The target is the disulfide bond reductase DsbH from Flavobacteriia.

Target sequence: MKRILTLFLLCVSICTYSQEANTLQNSFSKAKQEHKKVLFFFSGSDWCSPCVKFKRSYIDSEAFKDFSASNLIVFNADFPRQKKNALSKEQTSENEKLAEKYNPNGLFPLIILFDENGKIIRKWEELPQETVAEFISNLK

Starting nanobody, numbered sequentially like the target: EVKLVESGGGLVQPGGSLRLSCAASGSSFKAVIMGWYRQTPGKQRDLVADILIQGYAEYGDSVKGRFTISRDNTKNTVYLQMNSLKPEDTAVYYCYGIVRFRHEYWGQGTQVTVSS

Predicted starting complex, target first:
């Protein structure tokens, strides 16, 4: 009796552990729990110079990190081209589905601010022209 | 079916200029990237330049300042203005494009010869 129950619990744990992609739906779920917005963007980390500039100048800035920790869930839908940088098949598939839905024109970068329910609040269809402080103000 | 057709290659003297064109046909989707690689016999293709839909361009180190890439998204056409040409620029120039984030397409190539 007790040994059969233990095997059942172990099997359930294995089944729930085995399939992982970071999904935008998980980002919305976390945003709802924490009452945050979702900053979602498409990048090409090993080929897209304006995407690298966006990350370096905005995402990696101390001002953005400070704001983001309490206010945002951040989702980067990356599209690396080099095999050494390849994402898992599951993450690649998720990112491609997101691009078909949100980025049909293939803009890189494309930056979207969502509310916790998945409604689009704001878009940037290029590297932002505003300062880091102004960009953060537009996320509030 | 996507097809890429290059034009504008030829023979030119050192210090001269050429303008290459490449038109994409057979797709309603805009290419995310369009660009040029070049190859000499027995060597790998090297990046010359590429350009994103929004107009962000990247260049190989050996052509920076001499070559300018541009694109006309309404015609699905990419252009390469090549100035101050050197004998080292002699190669077959291949147009390429990436459609739907992963699908690479290549032209047949056009010969550029820089010789006195």

All structures and effects described here come from computer modelling, and none has been confirmed by experiment.

What does Gln54Ile do in the binder's CDR2?

Prediction: it strongly destabilizes the complex. Gln54 lies against target Leu107 and hydrogen bonds to the backbone of target Phe108, Pro109 and Glu125. An isoleucine side chain cannot make such bonds, and the model no longer settles on a reliable binding arrangement. There are no new contacts to interpret, but losing a polar anchor is a plausible cause.

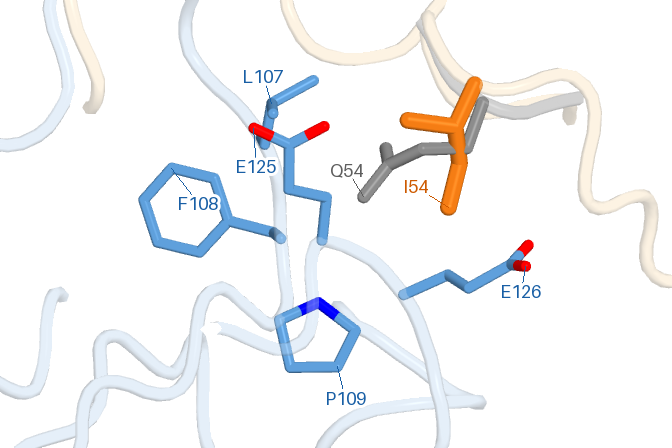
Gln54Ile beside target Leu107, Phe108, Pro109 and Glu125, with the old side chain in gray, the new one in orange and target residues in blue. These views use one predicted model apiece and draw its polar contacts as dashes; the discussion ignores those that don't recur across predictions.

How does Leu52Arg, in the same loop, affect the complex?

Prediction: the complex is greatly destabilized. Leucine and arginine both touch target Trp47. Elsewhere, binder Gln54 and Glu58 gain contacts, while binder Glu104 loses its salt bridge to target Arg81. These shifts do not clearly explain so large an effect, though a long, charged side chain may fit poorly where a compact hydrophobic one sat.

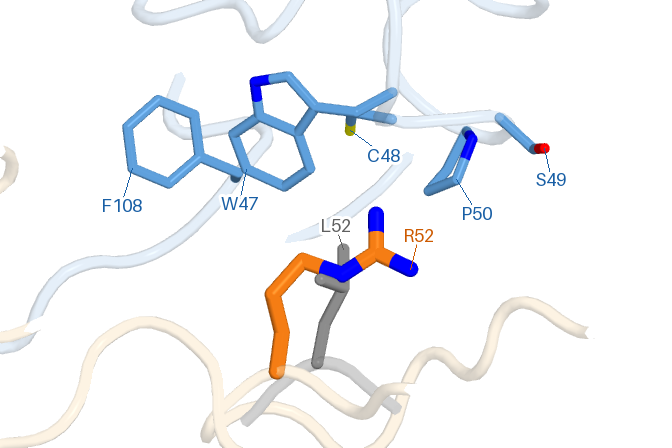
Leu52Arg with target Trp47, Pro50 and Phe108.

What happens with Arg100Ile + Phe101Leu in CDR3?

Prediction: stability is essentially unchanged, and the parent sequence stays. Binder Arg100 gives up its salt bridge to target Glu100, but the isoleucine reaches target Phe79, Ala99 and Phe108, much of the patch that Phe101 covered. Leu101 keeps only Phe79, and binder Arg102 loses its salt bridge to target Glu96. The new hydrophobic contact seems to offset the losses.

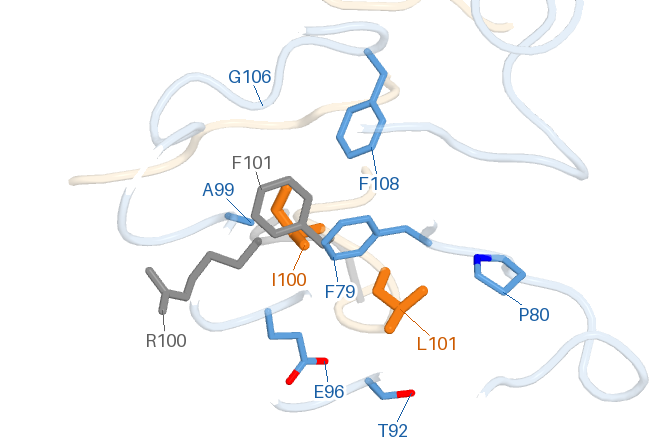
Arg100Ile + Phe101Leu with target Phe79, Glu96, Ala99 and Phe108.

What follows from Gln54Leu + Arg102Gln?

Prediction: the pair destabilizes the complex. Leu54 touches target Leu107 and Glu126 but lacks glutamine's bonds to the target backbone. In CDR3, neutral Gln102 rests against target Phe79 and cannot replace arginine's salt bridge to target Glu96. Each mutation removes a polar interaction, so this variant alone cannot apportion the cost.

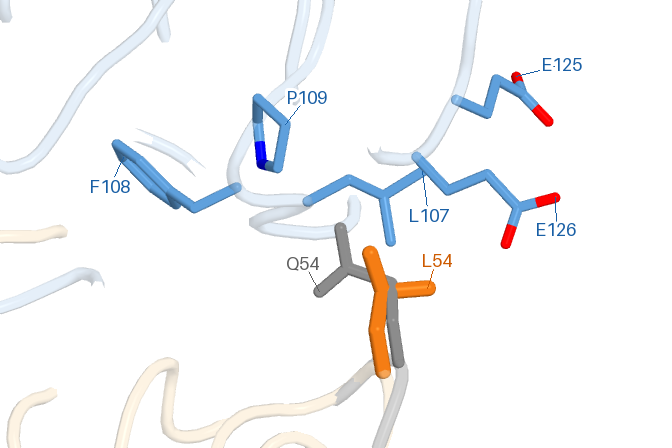
Gln54Leu with target Leu107, Phe108, Pro109, Glu125 and Glu126.

And what does Gln54Leu do on its own?

Prediction: this variant also destabilizes the complex. Leucine again meets target Leu107 and Glu126 without the backbone hydrogen bonds, so this mutation is enough to cause a loss. Backbone groups at an interface need polar partners to replace the water they shed, which may be why both leucine and isoleucine fall short of glutamine.

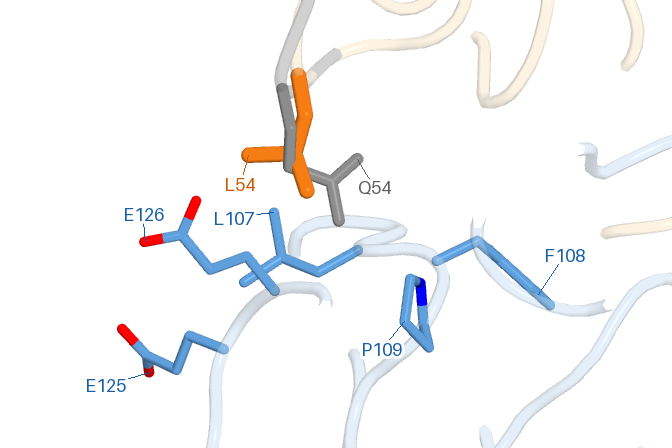
The single mutation Gln54Leu with target Leu107, Phe108, Pro109, Glu125 and Glu126.

Turning to CDR1, what is the effect of Lys30Pro + Ile33Leu?

Prediction: the complex is stabilized, and this variant becomes the parent sequence. Lys30 has no lasting contact with the target, whereas proline sits against target Asn105. Leu33 keeps isoleucine's contact with target Trp47, which binder Ile98 now touches too. Proline may steady the loop and leucine may fit the tryptophan more closely, but their contributions are not separated.

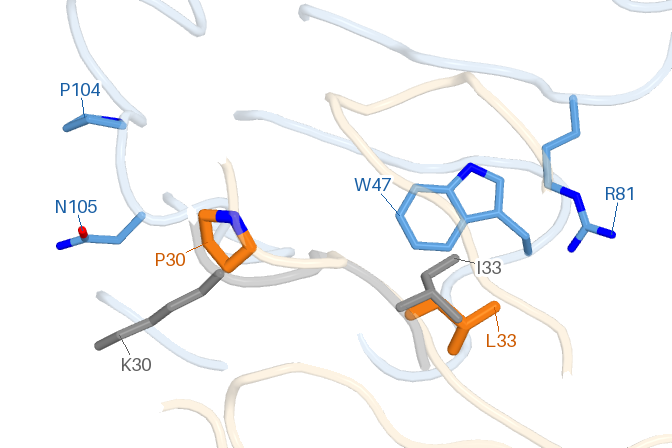
Lys30Pro + Ile33Leu with target Trp47, Pro104 and Asn105.

How does this parent sequence respond to Val32His + Tyr56Met?

Prediction: a large destabilization follows. In CDR1, His32 keeps valine's contacts with target Trp47, Gly106 and Phe108 and adds a hydrogen bond to the Gly106 backbone. In CDR2, Met56 retains target Pro50 but loses tyrosine's contact with target Glu126 and its bond to the backbone of target Leu127. Binder Gln54 also loses its bond to target Pro109, and binder Arg100 its salt bridge. The missing tyrosine is a reasonable suspect, although the bulkier histidine could also shift the binder.

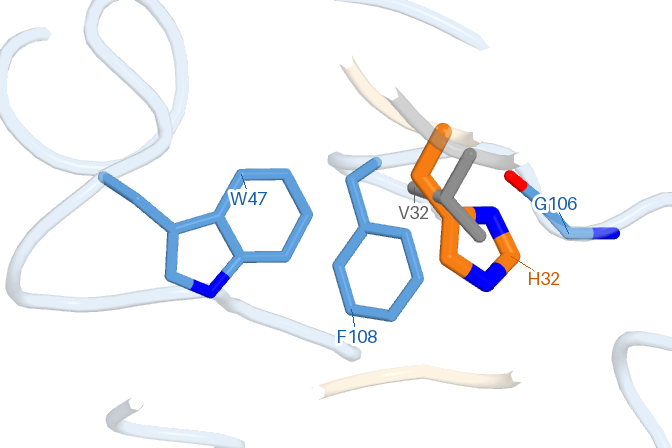
Val32His with target Trp47, Gly106 and Phe108.

What about Leu33Ile + Ile53Thr?

Prediction: together they destabilize the complex. Restored Ile33 still touches target Trp47, but binder Ile98 no longer does, and binder Glu58 loses contact with target Ser49. In CDR2, Ile53 lies against target Gly106 and Leu107; threonine keeps Leu107 and hydrogen bonds to the Gly106 backbone. That bond apparently does not make up for the lost packing, though either mutation could be responsible.

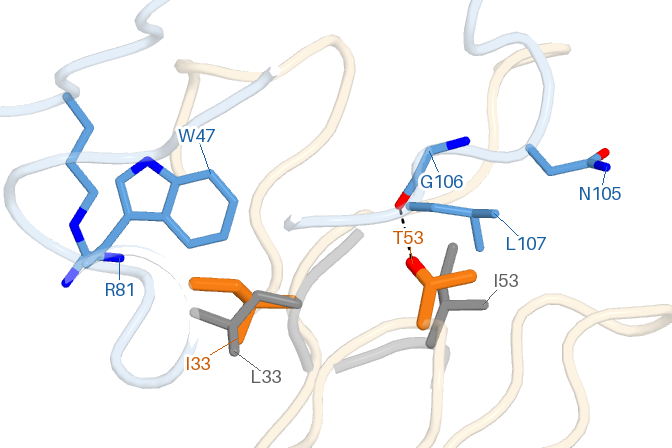
Leu33Ile + Ile53Thr with target Trp47, Gly106 and Leu107.

What does Phe101Trp do in CDR3?

Prediction: tryptophan stabilizes the complex and is carried into the parent sequence. It preserves phenylalanine's contacts with target Phe79, Ala99 and Phe108, extends to target Glu100, and hydrogen bonds to the backbone of target Asn103. Binder Tyr37, in the framework, gains a bond to target Arg81, while binder Gln54 loses its bond to target Pro109. The gain belongs to this single mutation, probably because the indole ring offers both a broader surface and an NH donor.

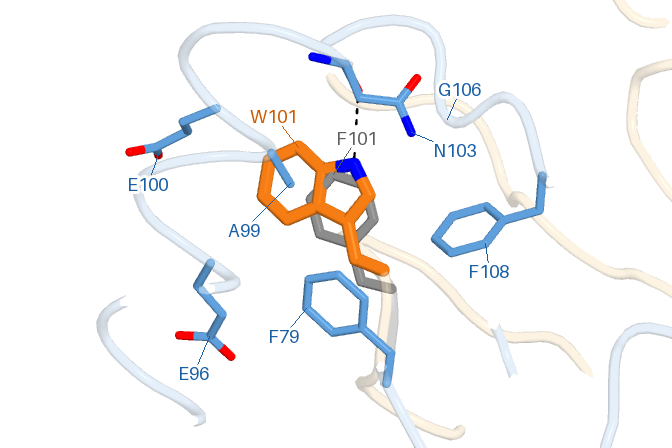
Phe101Trp with target Phe79, Ala99, Glu100, Asn103 and Phe108.

Where does Val32Ser + Ile98Leu take the design?

Prediction: the pair stabilizes the complex, and both mutations join the parent sequence. Ser32 gives up valine's contact with target Trp47, stays against target Phe108 and hydrogen bonds to the backbone of target Gly106. In CDR3, Leu98 keeps Trp47 and also reaches target Arg81. Binder Ile53 shifts from Gly106 to target Leu107. Histidine at 32 also bonded to Gly106 in a variant that fared poorly, so that bond is no guarantee. Serine's small size or leucine's reach may be what matters.

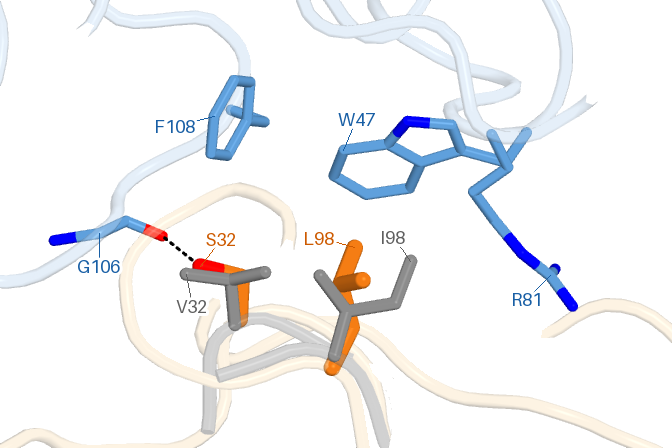
Val32Ser + Ile98Leu with target Trp47, Arg81, Gly106 and Phe108.

What comes of Trp101Asp + Arg102Lys?

Prediction: the complex is destabilized. Of tryptophan's partners, Asp101 keeps only target Phe79, and the bond to target Asn103 disappears. Lys102 preserves the salt bridge to target Glu96 but loses arginine's contacts with target Phe79 and Thr92. Aspartate seems the likelier cause, since it leaves a hydrophobic patch uncovered and brings negative charge near the target's glutamates, but it is not tested alone.

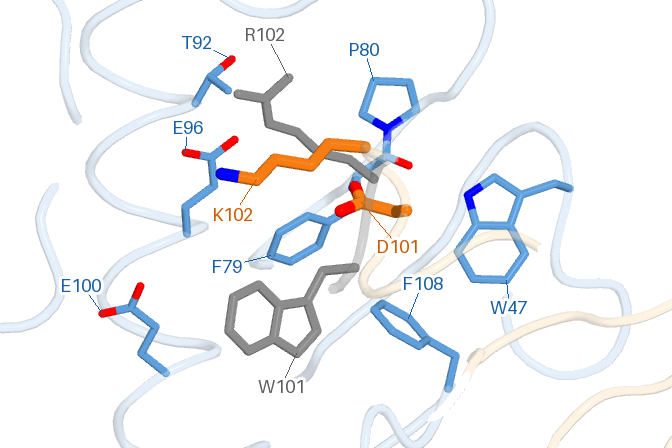
Trp101Asp + Arg102Lys with target Phe79, Thr92, Glu96, Glu100 and Phe108.

How does the complex take Leu52Ile?

Prediction: the swap is destabilizing. Both isomers touch target Trp47 and Pro50, so the local contacts do not explain it. The losses lie elsewhere: binder Pro30 leaves target Asn105, binder Gln54 leaves target Leu107, and binder Tyr56 leaves target Glu126. Isoleucine branches closer to the backbone and may subtly change how the loops sit.

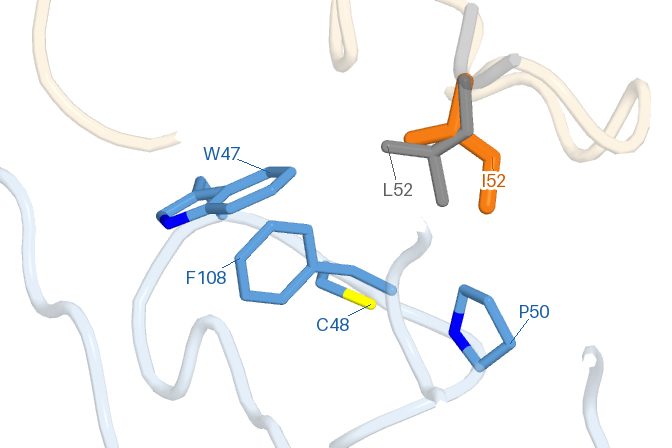
Leu52Ile with target Trp47, Pro50 and Phe108.

What is the effect of Ser32Thr + Glu58Asn?

Prediction: these mutations destabilize the complex. Thr32 keeps serine's interactions with target Gly106 and Phe108 and adds target Trp47. In CDR2, Glu58 hydrogen bonds to target Ser49, which the shorter asparagine only grazes. Binder Pro30, Leu33 and Tyr37 also lose their respective contacts with target Asn105, Trp47 and Arg81. The lost Ser49 bond, crowding by threonine's extra methyl group, or both could account for the result.

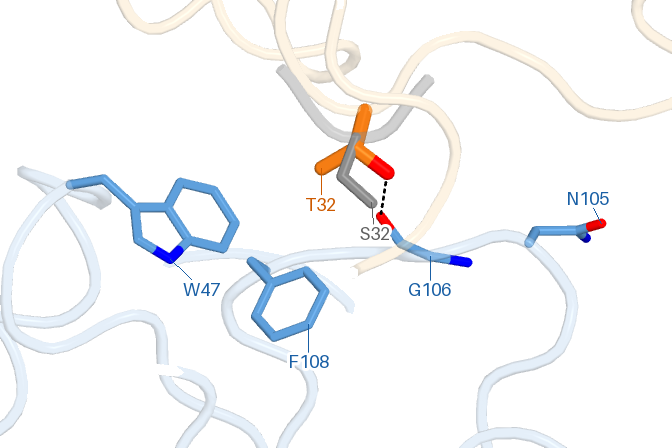
Ser32Thr with target Trp47, Gly106 and Phe108.

What happens when CDR2 carries Leu52Met + Gln54Arg?

Prediction: this combination destabilizes the complex. Met52 adds target Cys48 and Phe108 to leucine's contacts. Arg54 forms a salt bridge with target Glu125 but loses glutamine's bonds to the Phe108 and Glu125 backbone. Binder Tyr56 and Glu104 gain contacts, while Pro30, Ser32 and Tyr37 lose some. Although methionine may share the cost, the result fits the other variants at 54, suggesting that added contacts do not replace well-placed backbone hydrogen bonds.

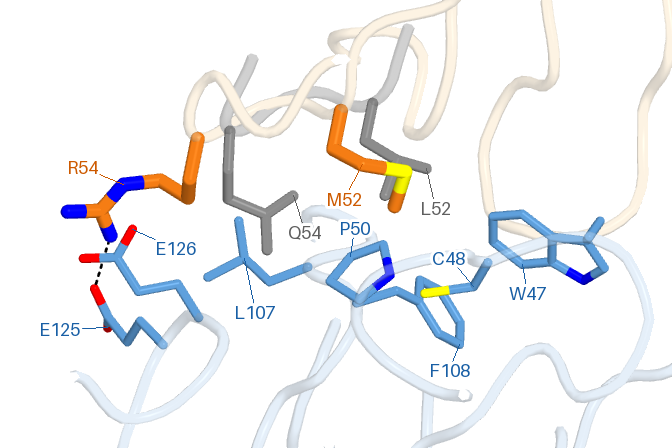
Leu52Met + Gln54Arg with target Trp47, Cys48, Pro50, Phe108 and Glu125.

How does Pro30Leu + Trp101Arg compare with the parent sequence?

Prediction: the complex is destabilized relative to the parent. Leu30 loses proline's contact with target Asn105 and finds no stable substitute. Arg101 still lies along target Phe79, Ala99 and Phe108 and forms salt bridges with target Glu96 and Glu100, but it lacks the bond to target Asn103. Binder Arg102 also leaves Phe79. Exposed salt bridges often contribute little, and here they apparently fail to offset losing the indole and the proline together.

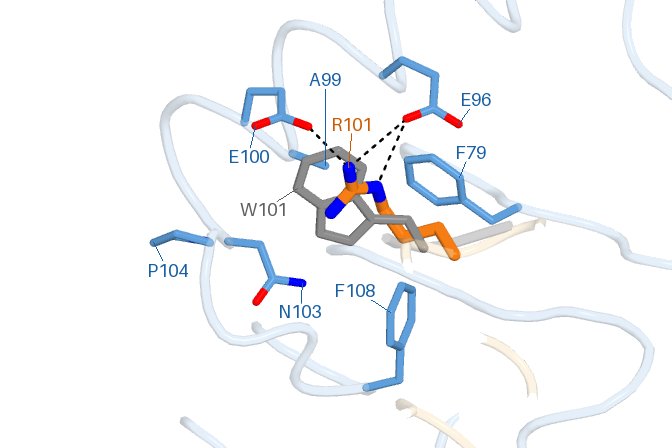
Trp101Arg with target Phe79, Glu96, Ala99, Glu100, Asn103 and Phe108.

The best design overall carries Lys30Pro + Val32Ser + Ile33Leu + Ile98Leu + Phe101Trp. It is predicted to form a much more stable complex than the starting nanobody, and its interface is modelled with confidence.

Final sequence: EVKLVESGGGLVQPGGSLRLSCAASGSSFPASLMGWYRQTPGKQRDLVADILIQGYAEYGDSVKGRFTISRDNTKNTVYLQMNSLKPEDTAVYYCYGLVRWRHEYWGQGTQVTVSS

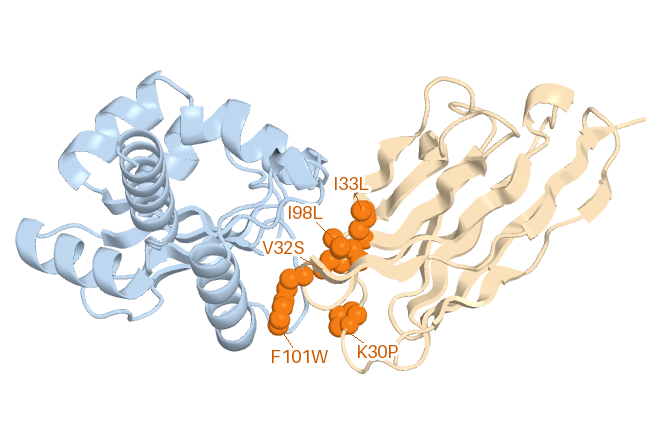
The whole final complex, with the target in pale blue, the binder in pale orange and the side chains that differ from the start as orange spheres.

What, then, does this target want from a binder? The predictions favor hydrophobic cover for its aromatic residues. Binder Trp101 covers target Phe79, Ala99 and Phe108 while bonding to the Asn103 backbone, and leucines at binder positions 33, 52 and 98 surround target Trp47. They also favor polar partners for the target's backbone: binder Gln54 for Phe108 and Glu125, Tyr56 for Leu127, and a small Ser32 for Gly106.

Around this core, binder Pro30 meets target Asn105, Ile53 meets target Leu107, and Glu58 bonds to target Ser49. Binder Arg100 and Arg102 pair with target Glu100 and Glu96, although those bridges can be traded for hydrophobic contact with little predicted change. Binder Tyr37, Tyr96 and Glu104 engage target Arg81.

Single mutations give the firmest predicted guidance: use tryptophan at binder position 101, avoid leucine or isoleucine in place of Gln54, and avoid arginine or isoleucine in place of Leu52. Paired mutations argue more tentatively against a charge at 101, anything bulkier than serine at 32, and replacing Tyr56 or Glu58.